Designing a Nanobody Against PilP

A tryptophan lies on one strand of the binding site on PilP, a type IV pilus assembly protein from Rhodobacterales. Around it are small alanines, polar side chains and several loops. The binder is a nanobody of 120 residues, numbered sequentially along its chain. All structures and binding effects described here come from prediction rather than experiment.

Target sequence: MAESQTPKNVADTATIRAEIDLRRLSLLGVMGTEENPSALLRLPSGETAKVEPGTQVGRQVVAAIDDRGLALADHTGRTTWIQMPETRRGS

Starting nanobody: QVQLQESGGGLVQPGGSLRLSCTASESIDDFYLVGWYRQISGKERELVARILGSSKWTDYSDSVKGRFTITRDNTKNTVYLQMNSLKRGDTAVYYCNAVTLGYGSPNTIWGQGTQVTVSS

Backbone model:
């Protein structure tokens, strides 16, 4: 099978790709205003993604962003907290 | 110790309507994401609808789109779920949930649940 080919069920594949190991996510920065916050995440792939409340990350949604971190919620209502690395702030 | 209290559940015929309320014991200004989830007997709990604190974004499961509407009223510390065109498959315990960031870390708060039964 051609692995570089985009299958007809890419939406199903994207749903599977959406199962991201949350322990491998890292928060690079928080920006924007209190009313319209956003954040930069490093994905397990190494890629960087800009997110805001409501953005889908894997099977999670960004529930909240503040200067200390970012909360993700899954489809069952369970939340995961991604904190700003303190040592990176000191530089 | 914020608590959530659901109300408005009950028995209703197919095609009927109910309005669920989720009232917080304190201000909901710090509630970042508030949602309704349901547990259908024999199944895992699933999302029904959720709304950001800004009210700028809502999310509905496919099974309820067009029939249910979530709204938020911060002056009453309450989130509502308007349920129209109810089906027997909507029978479940409905739970309210809120995400806050508090002082230290995110906190997830759950209500006790309210039963909705759709039966003739």
């Amino acid at each position: 099978m051609a692995e570089s080919q985009t299958p007809k069920n890419v939406a199903d594949t994207a749903t599977i790709r959406a199962e991201i190991d949350l322990r491998r996510l890292s928060l690079l920065g928080v920006m924007g205003t209190e009313e319209n916050p956003s954040a930069l995440l490093r994905l397990p792939s190494g890629e960087t993604a800009k997110v805001e409340p409501g953005t889908q990350v894997g099977r999670q949604v960004v529930a909240a962003i503040d200067d200390r971190g970012l909360a993700l919620a899954d489809h069952t209502g369970r939340t995961t907290w991604i904190q700003m690395p303190e040592t990176r702030r000191g530089s | 110790q914020v608590q959530l209290q659901e109300s408005g559940g009950g028995l209703v015929q197919p095609g009927g309507s109910l309005r669920l309320s989720c009232t917080a014991s304190e201000s909901i200004d710090d509630f970042y994401l508030v949602g309704w989830y349901r547990q259908i007997s024999g199944k895992e709990r699933e999302l029904v609808a959720r709304i950001l604190g800004s009210s700028k974004w809502t999310d509905y499961s496919d099974s309820v789109k067009g029939r249910f509407t979530i709204t938020r009223d911060n002056t009453k510390n309450t989130v509502y779920l308007q349920m129209n065109s109810l089906k027997r498959g909507d029978t479940a315990v409905y739970y309210c949930n809120a995400v806050t960031l508090g002082y230290g870390s995110p906190n997830t708060i759950w209500g006790q649940g309210t039963q909705v039964t759709v039966s003739s």

At the start, the binder's CDR3 lies against that tryptophan, target Trp81. CDR1 covers target Ala63 and Ala64, CDR2 reaches Pro53, Gly54 and Val61, and the framework meets His75 to Gly77. Each mutant is built from, and compared with, the best design so far.

R50P, in CDR2, is expected to hurt binding. Binder Arg50 rests against target Val61 and hydrogen bonds to the backbone of Asp74, whereas proline keeps no stable contact. The pose shifts, and binder Leu33 leaves target Ala63. The long arginine probably helps hold the nanobody in register.

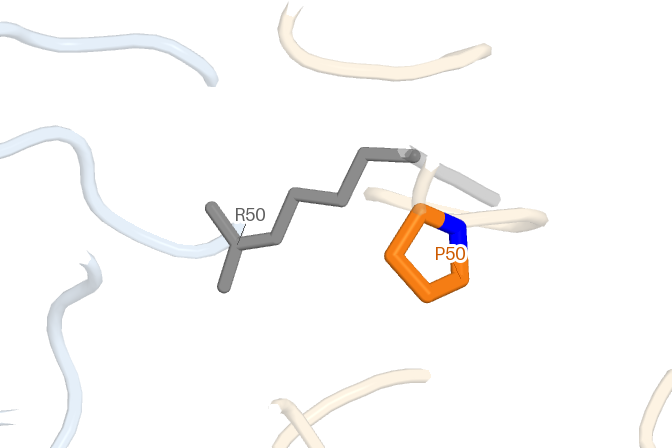
R50P, with the old binder overlaid on the new pose, the old side chain gray and the new orange; target residues, blue in these close-ups, are too distant to appear. Only one of the repeated predictions is pictured each time, with dashes for its possible hydrogen bonds; a bond that most other predictions lack is treated as absent in the text.

The CDR3 pair Y103F and G104S is expected to make little difference. Binder Tyr103 makes a backbone hydrogen bond to target Arg68, which phenylalanine only grazes. Serine at 104 gives up glycine's faint contacts with target Arg68 and Trp81. These interactions seem dispensable, and the starting design stays.

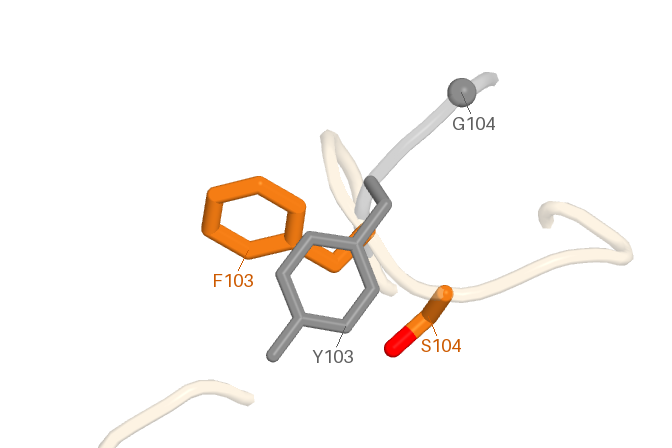
Y103F and G104S, with the old binder overlaid on the new pose and no target residue near enough to draw.

Combining L33V in CDR1 with P106A in CDR3 is expected to hurt. The smaller side chains keep their target partners, Ala63 and Trp81 respectively. Elsewhere, binder Arg50 loses target Val61, and binder Lys56 loses its hydrogen bond to target Asn36. Neither substitution can be blamed separately.

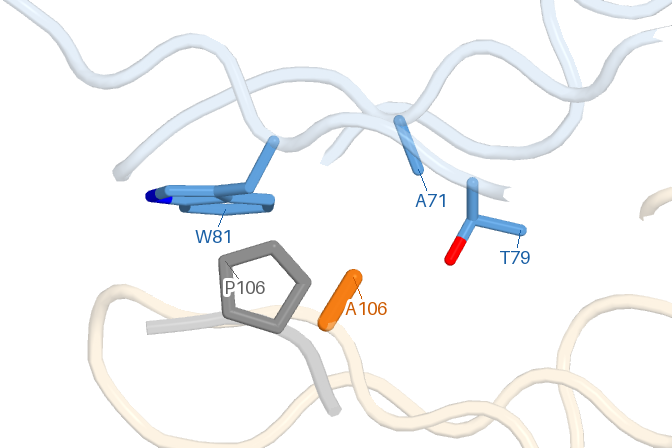
P106A beside target Ala71, Thr79 and Trp81.

R50T with the CDR3 substitution T108Q is expected to hurt severely. No reliable pose emerges, so the new contacts are unknown. Threonine is probably too short to replace arginine's bond to target Asp74, but the pair also alters binder Thr108, which hydrogen bonds to target Thr79.

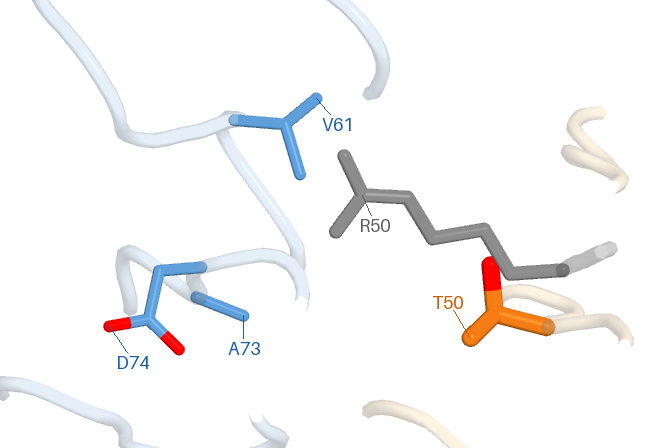
R50T with target Val61, Ala73 and Asp74.

S105G, in CDR3, is expected to help. Serine only brushes target Trp81, and glycine brushes both Trp81 and Arg68, too small a difference to explain the gain. Glycine may let the loop adopt a more suitable backbone shape. This mutant becomes the best design so far.

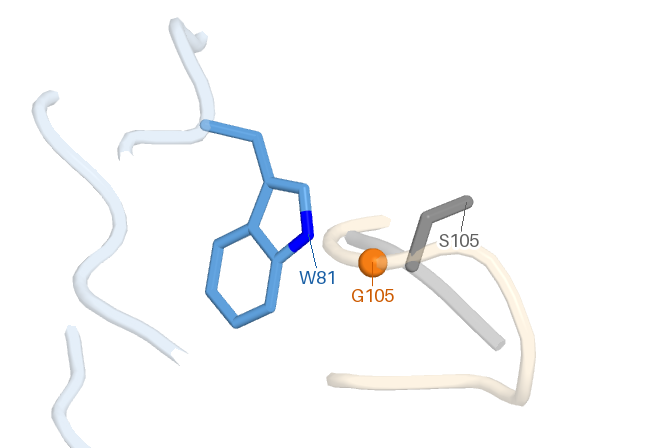
S105G next to target Trp81.

Y32H in CDR1 and Y103S in CDR3 are together expected to help, and both are carried forward. Histidine lies against target Ala64 as tyrosine did. Serine at 103 only skims target Arg68, without the earlier backbone hydrogen bond. The contacts neither explain the gain nor show which substitution supplies it.

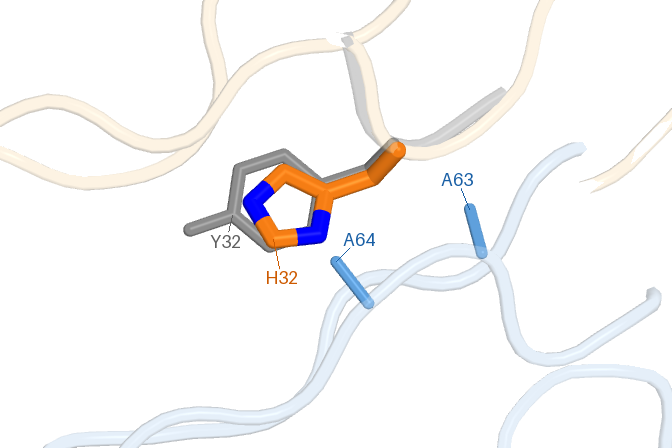
Y32H with target Ala63 and Ala64.

For L33D with the CDR3 substitution V99I, the expected harm is large. Binder position 33 still meets target Ala63, and 99 still meets Thr79, but binder Trp57 loses target Val61. Pressing a carboxylate against alanine's methyl group plausibly costs it water without supplying a polar partner, though the bulkier isoleucine may contribute.

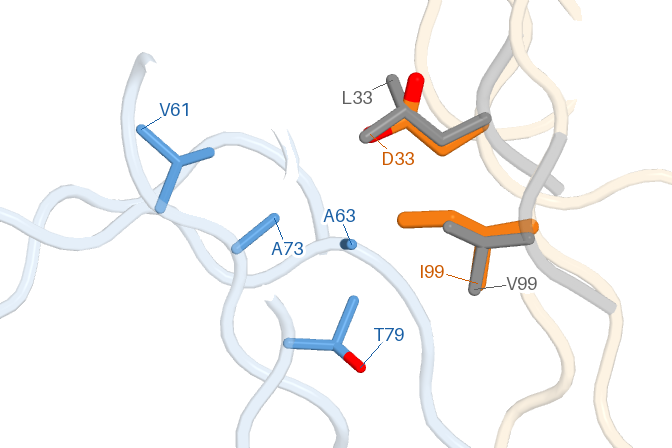
L33D and V99I among target Val61, Ala63, Ala73 and Thr79.

L33F with L101V, in CDR3, is also expected to hurt greatly, and the model finds no dependable pose. Binder Leu101 normally spans target Ala64, Asp66 and Trp81. Valine may fall short there, or phenylalanine may crowd target Ala63.

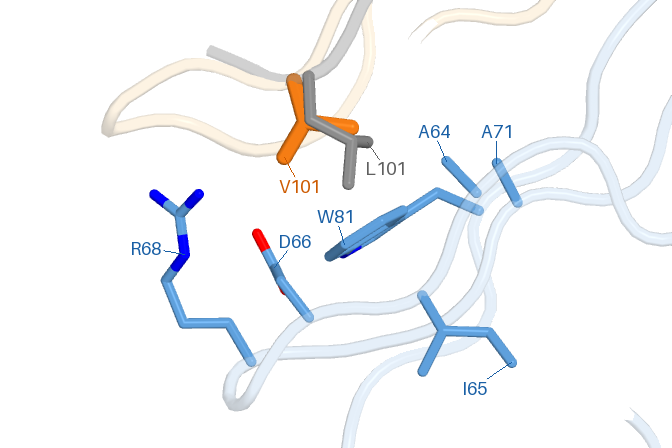
L101V with target Ala64, Ile65, Asp66, Arg68, Ala71 and Trp81.

Binding is expected to suffer from L33Q with W57T, in CDR2. Glutamine makes only glancing contact with target Ala63 and Ala73, while threonine keeps Gly54 but loses Val61. Binder Leu52 spreads onto target Gly54, Val61 and Ala63, apparently without making up for the two hydrophobic side chains removed.

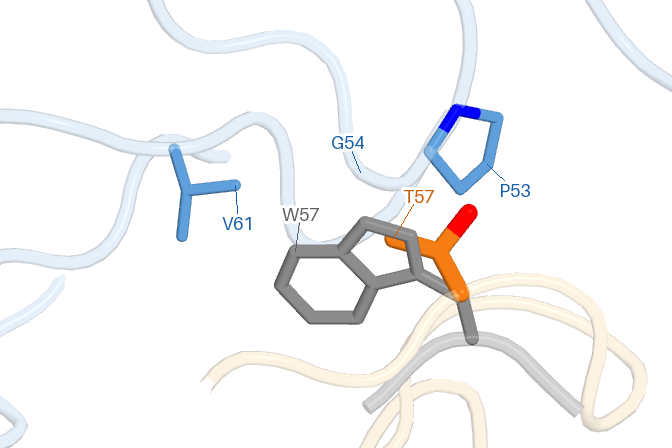
W57T with target Pro53, Gly54 and Val61.

R50K paired with G104L is expected to hurt. Lysine preserves the positive charge and the contact with target Val61, but loses the bond to the Asp74 backbone. Leucine at 104 adds only a faint contact with target Arg68. Charge alone may therefore be insufficient at position 50, although the leucine could share the blame.

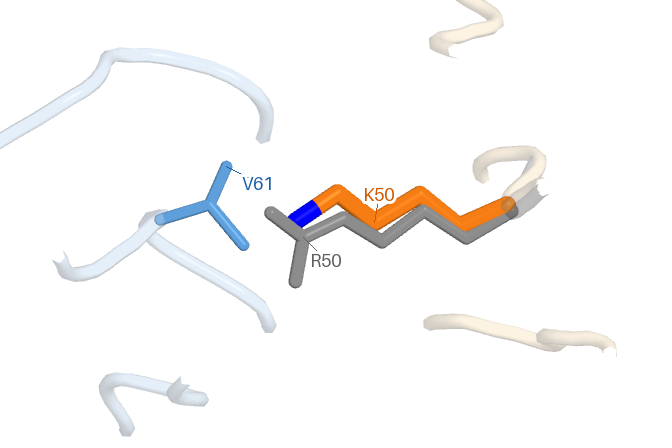
R50K near target Val61, with the old binder overlaid on the new pose.

On its own, the CDR2 substitution L52H is expected to hurt. Histidine sits against target Pro53 just as leucine does, so the difference is probably chemical: proline's hydrocarbon ring suits an aliphatic neighbor better than a polar imidazole.

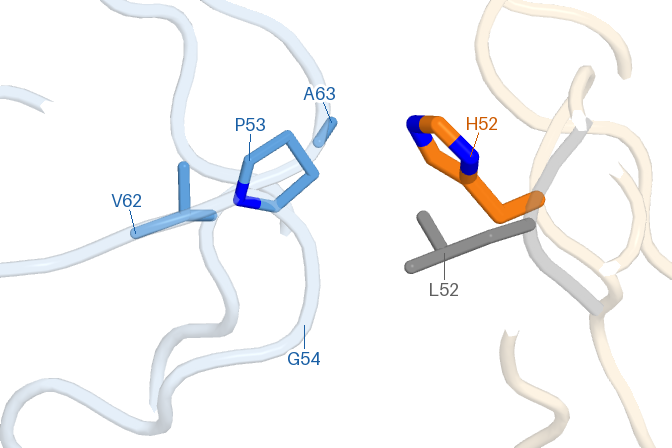
L52H with target Pro53, Gly54, Val62 and Ala63.

The mutant carrying L101I and G105D is expected to bind less well. Isoleucine retains leucine's target partners and adds Ile65, while aspartate loses glycine's light contact with Trp81. Either isoleucine's branching or the replacement of the flexible glycine could be responsible.

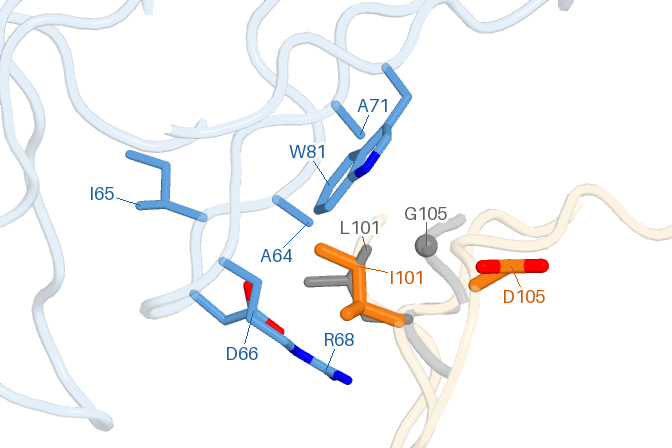
L101I and G105D with target Ala64, Ile65, Asp66, Arg68, Ala71 and Trp81.

G53R in CDR2, together with P106A, is expected to help, and this becomes the best design so far. Binder Gly53 has no lasting contact, whereas arginine reaches the backbone of target Glu34 with a hydrogen bond. Alanine at 106 sits more loosely than proline against target Ala71 and Trp81, and binder Asn97 gains a bond to the target Gly77 backbone. The new bonds may explain the gain, but neither substitution is tested alone.

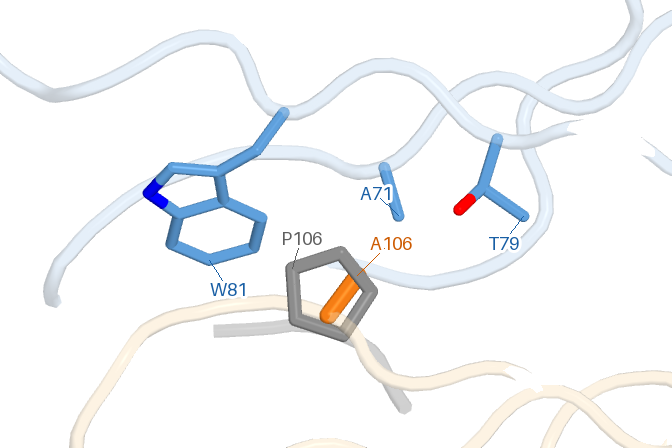
P106A with target Ala71, Thr79 and Trp81.

H32F with N97S, in CDR3, is expected to leave binding about the same and is not kept. Phenylalanine covers target Ala64 as histidine does, while serine loses the bond to target Gly77. That bond seems to matter little, unless the two changes offset each other.

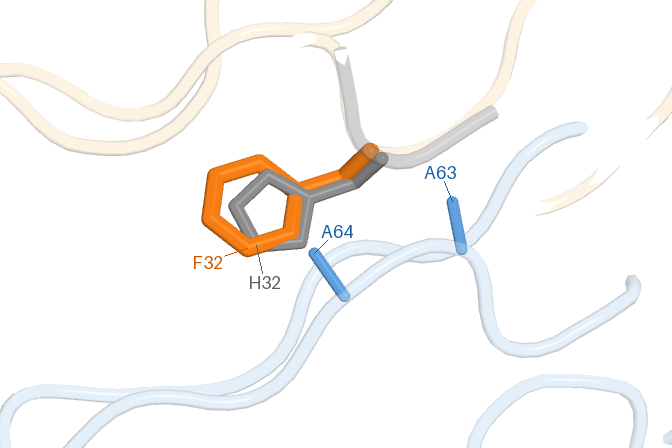
H32F beside target Ala63 and Ala64.

Together, G105A and A106N are expected to hurt. Asparagine hydrogen bonds to target Thr79 and lies against Trp81, while alanine at 105 slips away from Arg68. Binder Asn97 and Ser103 lose their bonds to target Gly77 and Arg68, the latter present again in the best design so far. A local gain may thus come at the expense of the rest of the loop.

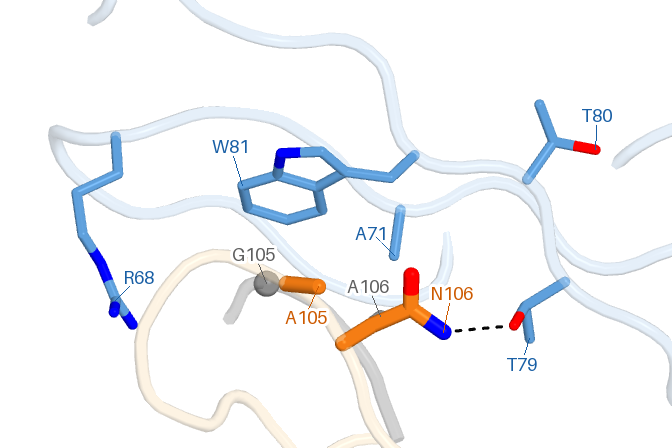
G105A and A106N with target Arg68, Ala71, Thr79, Thr80 and Trp81.

No clear change is expected from G105F, so glycine stays. The ring only grazes target Trp81. Binder Gly104 gains a backbone hydrogen bond to that tryptophan, while binder Gly102 and Ser103 lose theirs to target Arg68. The loop seems able to accommodate bulk here by trading bonds.

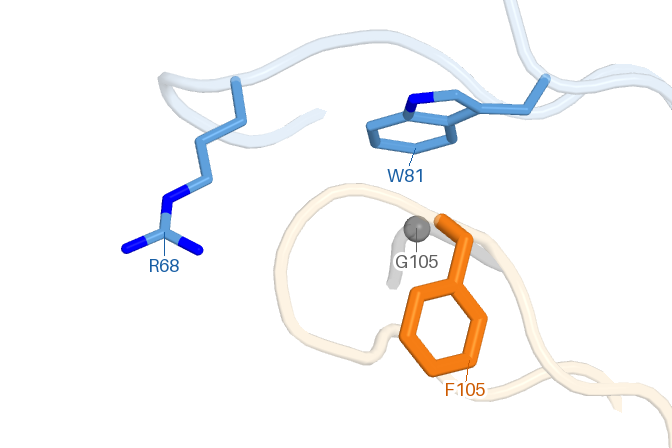
G105F with target Arg68 and Trp81.

L101W with the neighboring G102Q is expected to hurt. Tryptophan keeps leucine's partners and extends across target Arg68 to Ala71. Gln102 retains the backbone bond to target Arg68, but binder Ser103 loses its own. The broader contact may come with strain from either substitution.

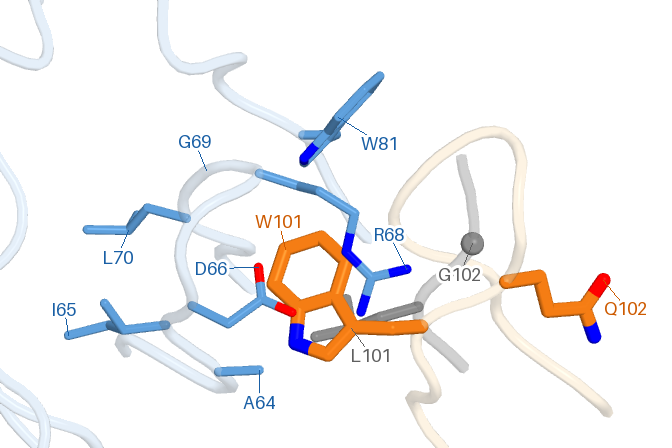
L101W and G102Q with target Ala64, Ile65, Asp66, Arg68, Gly69, Leu70 and Trp81.

The best design overall carries Y32H, G53R, Y103S, S105G and P106A. It is predicted to bind far better than the starting nanobody, with a confidently modelled interface.

Final nanobody: QVQLQESGGGLVQPGGSLRLSCTASESIDDFHLVGWYRQISGKERELVARILRSSKWTDYSDSVKGRFTITRDNTKNTVYLQMNSLKRGDTAVYYCNAVTLGSGGANTIWGQGTQVTVSS

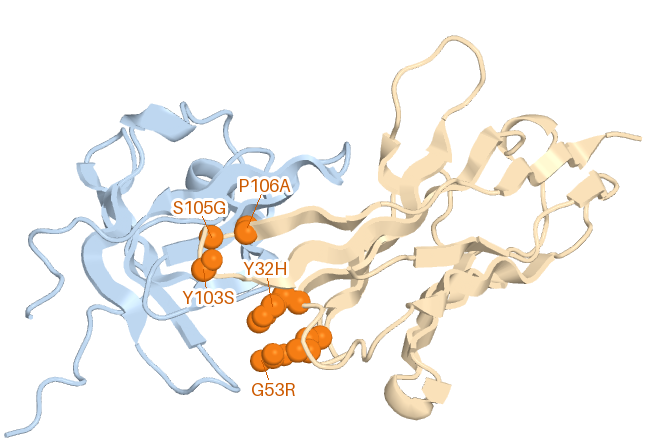
The final complex, with the target pale blue, the binder pale orange and side chains that differ from the start as orange spheres.

The predictions favor a binder that covers this target's nonpolar patches with hydrophobic side chains and hydrogen bonds to its exposed backbone. The preferred binder residues are Leu33 over target Ala63, Leu52 against Pro53, Trp57 across Gly54 and Val61, and Leu101 among Ala64, Asp66 and Trp81. Arginines at binder positions 50 and 53 reach the backbone of target Asp74 and Glu34, while the unchanged framework holds target His75 to Gly77. Binder position 32 accepts several rings, and the best CDR3 has small residues from 102 to 106, although 105 tolerates phenylalanine.

The predictions argue against replacing binder Arg50, putting polar groups at 33, 52 or 57, and reshaping Leu101. The evidence is most direct for positions 50 and 52, since the others change only in pairs. Extra contact is not favored for its own sake, particularly when the rest of CDR3 loses hydrogen bonds in exchange.